User: The target is an acyl-CoA thioesterase-like N-terminal HotDog domain-containing protein from Alphaproteobacteria.

Target sequence: MIQDFLTKLKNRQEFDQSLDISPYAKMMGFRLMREGGELTTVMKFNADLVGSPFPPALHGGTIASLLEMAALMQLIWTIDMTDNSQPFPKTIDVTIDYLRSGKPVDTYARAKVFRRGRRFATLHSEAWQIDQKKPIAAAMLHFQMID

Starting minibinder: MTEEEREKLLEEKIKKLNKLLKEKNYSEKTVKEIKTLAYQAYGTLTANDDDEEAKKIGEEILKEVEEAIKNN

Co-folded model of the target and the binder:
């Protein structure tokens, strides 16, 4: 399913698509966007994402999910998974720094491959809302690529 | 008015809205849509104080929230 989704998108230079790869991704309002050669995962705000109502703020778990999804999408895109010949990456470790309170607005994340070998990859992911220069959270993620 | 005072006023408006929504017989979908707009107005209006474009957007969202309540 995810490989079919990515196959449809890989020859396009620009896109903005719902990330309808699971009921969870749909519930979170995740979108996958490519613009200017950059792959961005977007979490569209809705009231169900609020963890604290006083003051209103995003639940930290939703921000964590966004950071992980951005990293996973970047990794799968980078290793060019076009069929089932390569192992699907597994998240084996996530370290998150929450830098600012997540406001109840749309949230964006991007990831970079920090290090990749045959069996393991390390990615850095950052999330921001209004100003990319002021990220609300960042993560370092380790994936295992297994058979 | 300080930014802290402004944020507190906006929080009180959100509290009042949530109380009014409990008193109305709206569908769960309608409540979610109104809450989503109200929270977004809060977020936009409390974002970077020096960004007049963000303030304009937040005020437009808040106006939509007020219209939704007024019409029902």
């Amino acid at each position: 399913m995810i490989q079919d989704f990515l196959t449809k998108l890989k020859n396009r230079q620009e896109f903005d698509q719902s990330l309808d790869i699971s009921p969870y991704a749909k519930m979170m309002g995740f979108r996958l966007m490519r613009e200017g050669g950059e792959l961005t995962t977007v979490m569209k705000f809705n009231a169900d994402l609020v963890g604290s109502p006083f003051p209103p703020a995003l639940h930290g778990g939703t921000i964590a999910s966004l950071l992980e999804m951005a990293a996973l999408m970047q990794l799968i895109w980078t290793i060019d998974m076009t069929d089932n010949s390569q192992p699907f990456p597994k998240t084996i470790d996530v370290t998150i720094d929450y830098l600012r309170s997540g406001k109840p607005v749309d949230t964006y994340a991007r990831a970079k491959v920090f290090r990749r070998g045959r069996r393991f990859a390390t990615l850095h992911s950052e999330a921001w809302q209004i100003d990319q220069k002021k990220p609300i959270a960042a993560a370092m993620l380790h994936f295992q690529m297994i058979d | 008015m300080t930014e802290e005072e402004r944020e507190k006023l906006l929080e009180e408006k959100i509290k009042k809205l949530n109380k009014l929504l409990k008193e109305k017989n709206y569908s769960e979908k309608t409540v979610k849509e109104i809450k989503t707009l109200a929270y977004q107005a809060y977020g936009t209006l409390t974002a970077n104080d020096d960004d007049e474009e963000a303030k304009k957007i937040g005020e437009e969202i808040l106006k939509e929230v007020e219209e939704a309540i007024k019409n029902n």

Reply: All structures and the effects of every substitution are computed predictions, not measurements.

User: What does K32V/T36V/Y39H/Y42W do to the binder?

Reply: On helix 2, Lys32 forms a salt bridge with target Asp48, Thr36 hydrogen-bonds to target Ala47's backbone, and both tyrosines rest against target Pro56 and Pro104. The candidate greatly underperforms the start in silico. It has no reliable placement, so its contacts are unknown, though valine can form neither polar bond.

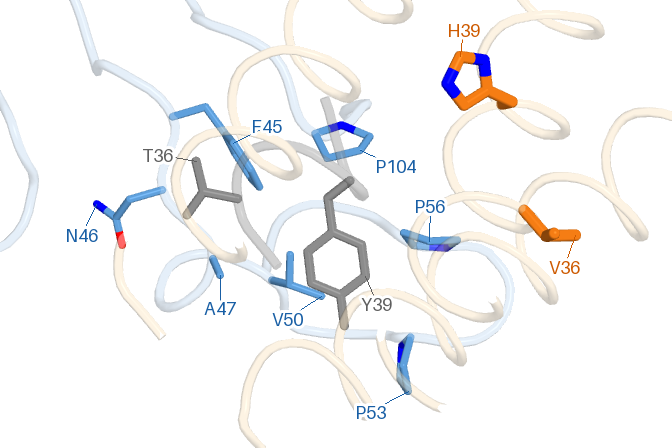
Y39H/T36V is overlaid on the earlier pose near target Phe45, Ala47 and Pro56, with old side chains gray, new ones orange and target residues blue. Only one of the repeated predictions is pictured each time, with dashes for its possible hydrogen bonds; the description keeps to bonds found in a majority of the models.

User: What about K15R/K32I/A47V/N48L?

Reply: Binder Lys15, Lys32 and Ala47 meet target Phe54, Asp48 and Ile130 respectively, while loop residue Asn48 has no steady partner. These substitutions are predicted to weaken binding. The pose is uncertain, but losing the salt bridge may contribute.

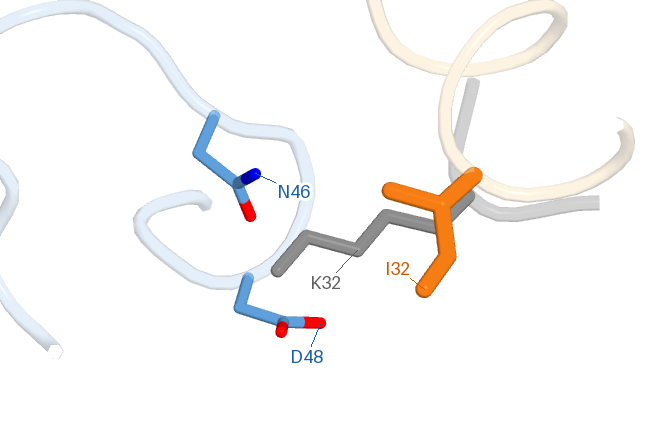
K32I appears beside target Asn46 and Asp48.

User: How does T36N/T44V/T46L/L62M fare?

Reply: Binder Thr36 and Thr46 hydrogen-bond to target Ala47 and Lys103, Thr44 grazes target Val105, and Leu62 on helix 3 makes no lasting contact. This candidate underperforms in silico. No dependable pose emerges; asparagine may fit poorly where the compact Thr36 sits.

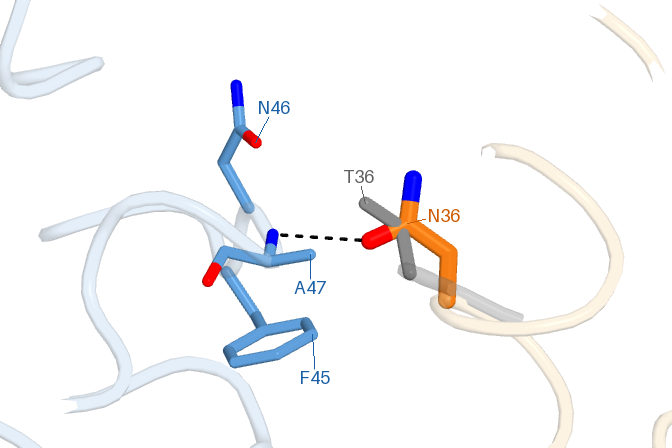
T36N is shown with target Phe45, Asn46 and Ala47.

User: And Q40K/T44L/D49E/E66D?

Reply: Binder Gln40 leans on target Phe45 and Thr44 brushes target Val105, while Asp49 in the loop and Glu66 on helix 3 lack steady partners. The set is predicted to strengthen binding and becomes the working design. Leu44 now sits against target Val105, although Lys40 makes only glancing contacts and binder Ala47 loosens from target Ile130. The hydrophobic pairing of leucine and valine is a plausible cause, but it is not isolated.

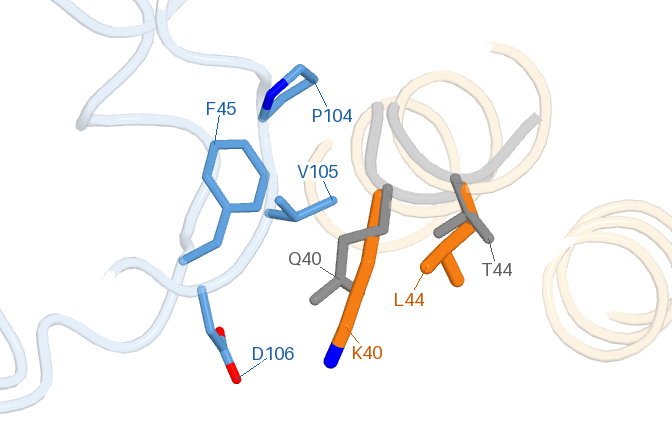
Q40K/T44L is drawn with target Phe45, Pro104, Val105 and Asp106.

User: What happens with K32L/Y42L/L44K/A47N?

Reply: Binder Lys32 pairs with target Asp48, Tyr42 covers target Pro56 and Pro104, Leu44 meets target Val105, and Ala47 skims target Ile130. In silico, the candidate underperforms the working design by a wide margin. Its placement is unresolved, but removing a salt bridge, an aromatic ring and a hydrophobic contact together is probably costly.

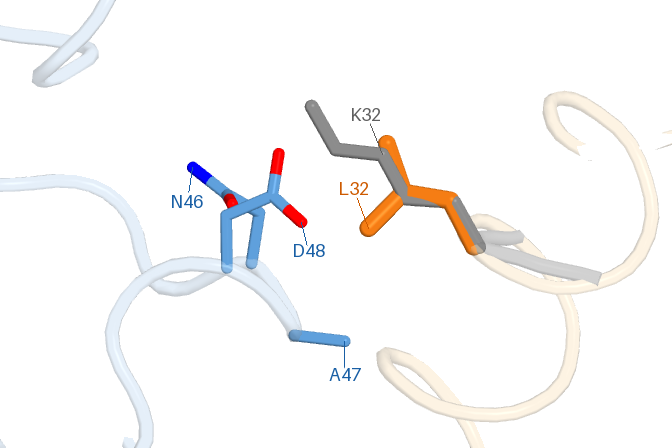
K32L is overlaid on the earlier pose beside target Asn46, Ala47 and Asp48.

User: What comes of I14T/T36S/Y39Q/E49D?

Reply: Binder Ile14 grazes target Pro56, Thr36 meets target Phe45 and Asn46, and Glu49 has no regular partner. Tyr39 nestles among target Phe45, Ala47, Val50, Pro56 and Pro104. Binding is predicted to weaken sharply. There is no trustworthy pose, but glutamine seems a poor replacement for a ring in that nonpolar pocket.

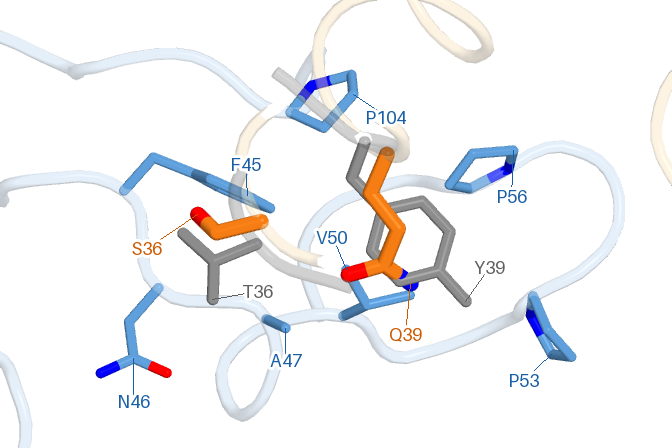
Y39Q/T36S appears among target Phe45, Asn46, Val50, Pro56 and Pro104.

User: And K15M/K32Y/K40H/G43Y?

Reply: Binder Lys15 touches target Phe54, Lys32 pairs with target Asp48, and Lys40 and Gly43 skim target Pro104 and Val105. This candidate underperforms heavily in silico. With no settled pose, both the missing charge at 32 and crowding at 43 remain possible causes.

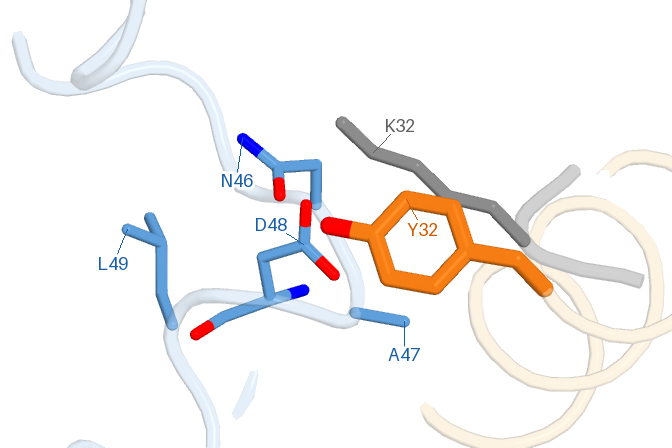
K32Y is superimposed on the earlier pose near target Asn46, Asp48 and Leu49.

User: What does N48D/K55R do?

Reply: Neither binder residue, Asn48 in the loop or Lys55 on helix 3, holds a steady target contact. The pair outperforms the working design in silico and is carried forward. Binder Asp48 lightly touches target Arg100 and Lys134, while Arg55 stays unengaged. Nearby, binder Glu49 gains contact with target Asp131 and Lys134, and binder Asp51 with target Ile130. A more acidic loop may settle better against those basic residues.

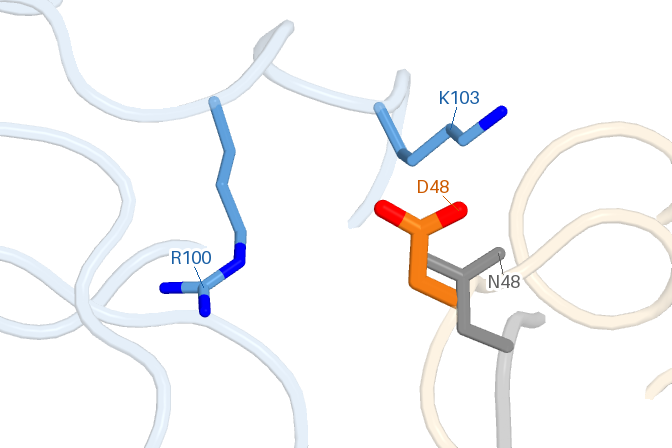
N48D is shown with target Arg100 and Lys103.

User: How about E11Y/Y42Q/L44P/E49D?

Reply: Binder Glu11 touches target Pro55, Tyr42 target Pro56 and Pro104, Leu44 target Val105, and Glu49 target Ile130, Asp131 and Lys134. The combination is predicted to weaken binding greatly. Its contacts cannot be assigned, but proline could distort helix 2 while glutamine removes an aromatic surface.

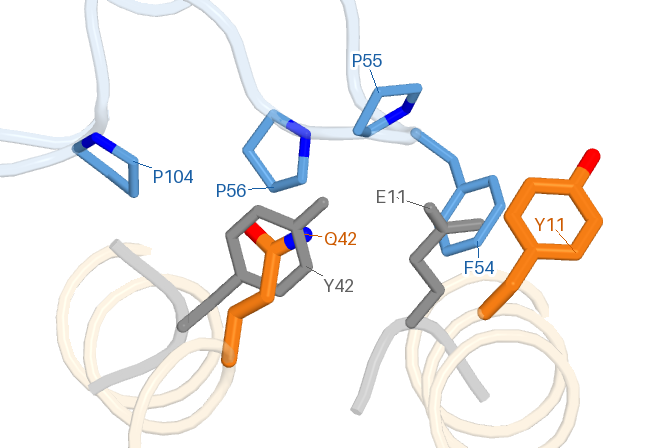
Y42Q/E11Y is drawn with target Phe54, Pro55, Pro56 and Pro104.

User: And E11L/K32P/G43S/L44A?

Reply: Binder Glu11, Lys32 and Leu44 contact target Pro55, Asp48 and Val105 respectively, and Gly43 grazes target Pro104. The candidate underperforms severely in silico. The pose is unreliable; proline may both strain the helix and cost the salt bridge, and alanine offers less hydrophobic surface.

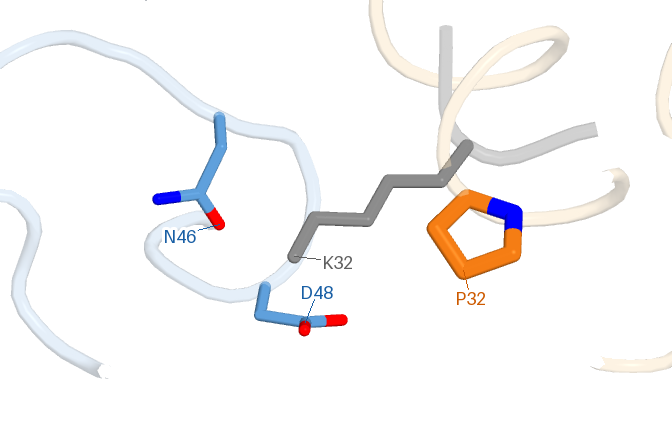
K32P appears beside target Asn46 and Asp48.

User: What about E23I/K29E?

Reply: Binder Glu23 lies in a loop and Lys29 on helix 2, neither in steady contact with the target. Binding is predicted to weaken greatly, and no convincing pose remains. Direct contacts do not explain this.

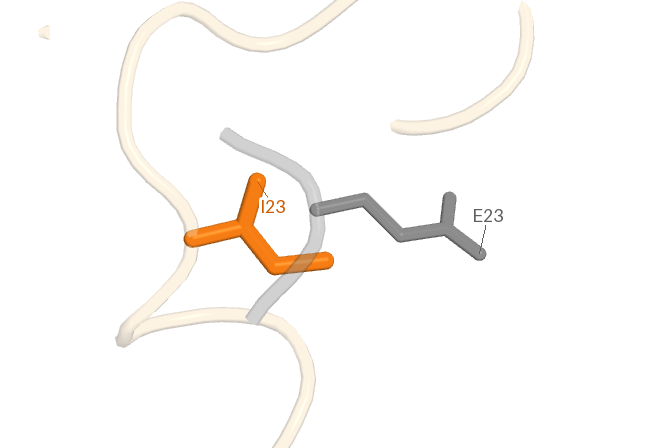
E23I is overlaid on the earlier pose, with no target residue near enough to draw.

User: How does E7K/K40E/L44V/R55K compare?

Reply: Binder Lys40 now rests on target Phe45 and Leu44 on target Val105, while Glu7 and Arg55 lack stable partners. This candidate outperforms in silico and becomes the working design. Glu40 keeps the Phe45 contact despite the like charge of target Asp106 nearby, and Val44 only brushes Val105. Binder Met1 and Arg6 now meet target Ile130, with Met1 adding a hydrogen bond between backbones. Those gains may outweigh losses such as binder Lys15's contact with target Phe54, but no single substitution can take the credit.

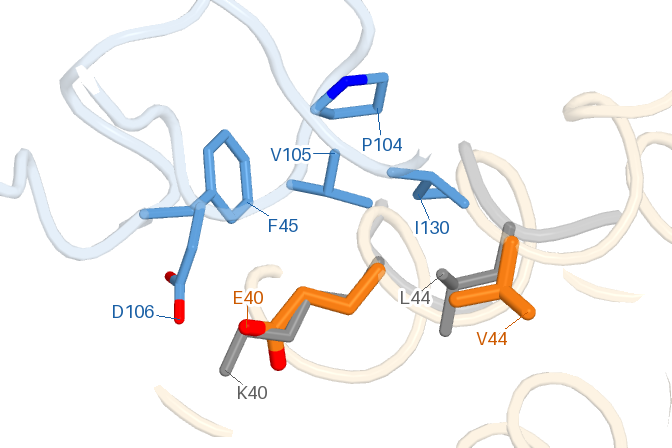
K40E/L44V is shown with target Phe45, Val105, Asp106 and Ile130.

User: What follows from E40R/T46I?

Reply: Binder Glu40 lies against target Phe45 near Asp106, and Thr46 has a backbone hydrogen bond with target Lys103. The pair is predicted to weaken binding substantially, leaving the pose undefined. Since lysine is tolerated at 40 in earlier working designs, arginine's bulk or the loss of Thr46 seems likelier to blame than positive charge alone.

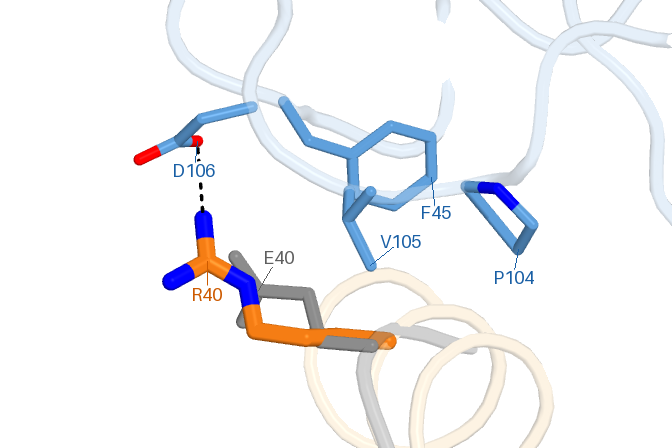
E40R appears with target Phe45, Pro104, Val105 and Asp106.

User: And K16E/V44L?

Reply: Binder Lys16 on helix 1 has no steady partner, and Val44 skims target Val105 and Ile130. These substitutions are predicted to strengthen binding, and both are kept. Leu44 restores fuller contact with Val105 while Glu16 stays unengaged. Leucine's longer reach is the likely reason, though a charge effect from position 16 is possible.

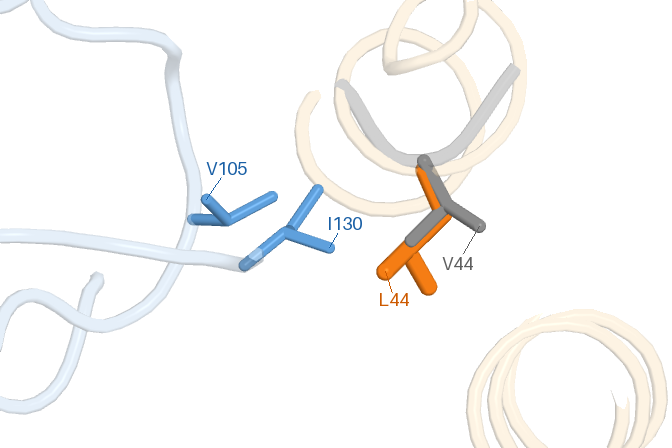
V44L is drawn beside target Val105 and Ile130.

User: What does M1L/E40L do?

Reply: Binder Met1 holds target Ile130 through packing and a backbone hydrogen bond, and Glu40 meets target Phe45. In silico, the candidate greatly underperforms. Leu1 loses its hold, and Leu40 contacts target Val105 instead. Binder Arg6, Thr46 and Leu62 lose contacts with target Ile130, Lys103 and Pro56 respectively, and binder Lys7 approaches the like-charged Lys103. Regained contacts from binder Lys15 and Glu49 apparently do not compensate.

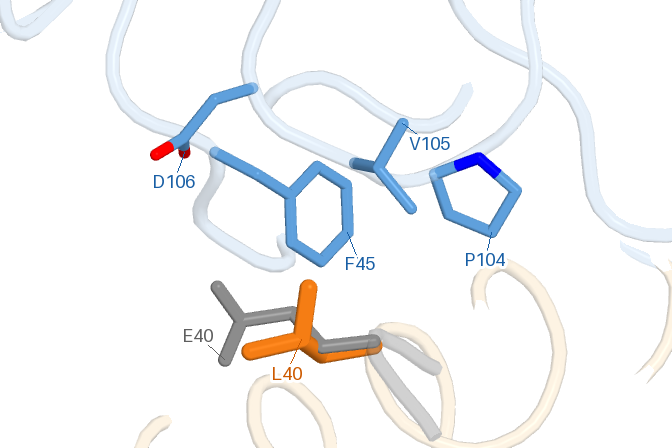
E40L is shown among target Phe45, Pro104, Val105 and Asp106.

User: How about L44N/A47R?

Reply: Binder Leu44 sits against target Val105, and Ala47 grazes target Lys103 and Ile130. Binding is predicted to weaken sharply. The polar Asn44 scarcely reaches Val105, and Arg47 lies on Ile130, which loses its hydrogen bond to binder Met1 and its contact with binder Arg6. The new arginine may be displacing the binder's N-terminus.

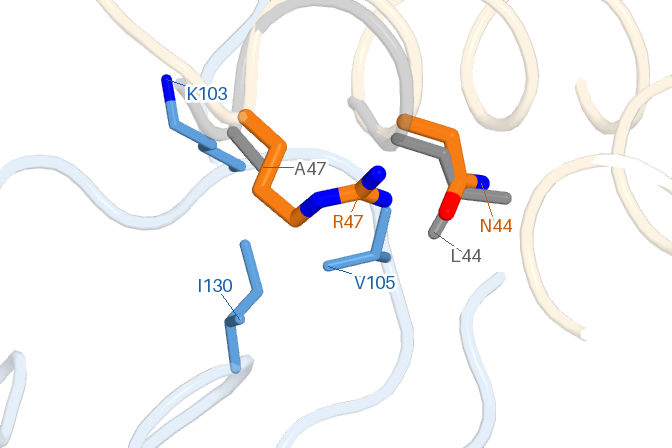
A47R/L44N appears with target Lys103, Val105 and Ile130.

User: And K32L/K35H/T36L/A47F?

Reply: Binder Lys32 pairs with target Asp48, Lys35 brushes target Ala47, and Thr36 bonds to that alanine's backbone. The binder's own Ala47 skims target Ile130. This candidate underperforms by a large margin in silico. Its placement is uncertain, but leucines cannot supply the two polar bonds, which probably matters.

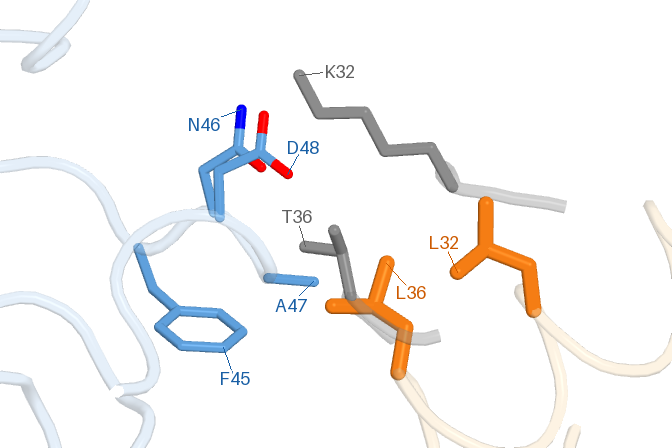
T36L/K32L is drawn with target Phe45, Asn46, Ala47 and Asp48.

User: What happens with Y39K/Y42W?

Reply: Binder Tyr39 fills the pocket around target Phe45 and Val50, and Tyr42 covers target Pro56 and Pro104. The pair is predicted to weaken binding greatly. No reliable pose results; lysine may bring charge into nonpolar surroundings, and tryptophan may be too large.

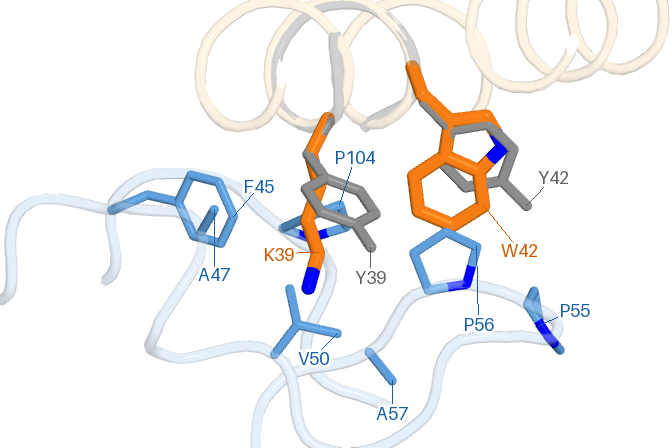
Y39K/Y42W is overlaid on the earlier pose among target Phe45, Val50, Pro56 and Pro104.

User: Which design comes out best, and what does this target want from a binder?

Reply: The working design reached with K16E/V44L far outperforms the start in silico and has a confidently predicted interface. Its net substitutions are E7K/K16E/Q40E/T44L/N48D/D49E/E66D.

Final sequence: MTEEERKKLLEEKIKELNKLLKEKNYSEKTVKEIKTLAYEAYGLLTADEDDEEAKKIGEEILKEVDEAIKNN

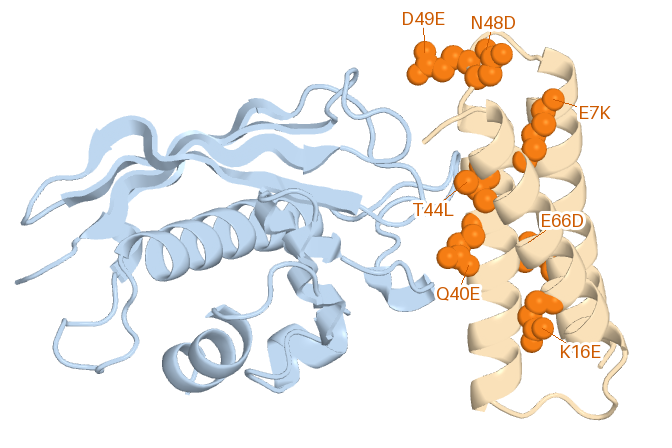
The final complex shows the target in pale blue and the binder in pale orange, with side chains that differ from the start as orange spheres.

The predictions favor an interface carried by binder helix 2. At one end, they favor positively charged Lys32 for target Asp48 and small, polar Thr36 for target Ala47's backbone. In the middle, Tyr39 and Tyr42 supply rings for the target's nonpolar patch around Phe45, Pro56 and Pro104. Further along, hydrophobic Leu44 suits target Val105, and Thr46 is retained beside target Lys103. Binder position 40 accepts glutamine, lysine or glutamate, all flexible and polar. An acidic loop after helix 2 and an N-terminus free to reach target Ile130 also accompany predicted gains.

The predictions disfavor candidates that replace Lys32, Thr36 or either interface tyrosine, put proline in helix 2, or enlarge binder positions 43 and 47. Even substitutions without direct contacts, as in E23I/K29E, can be costly. Because every candidate combines substitutions, each preference at a single position remains an inference.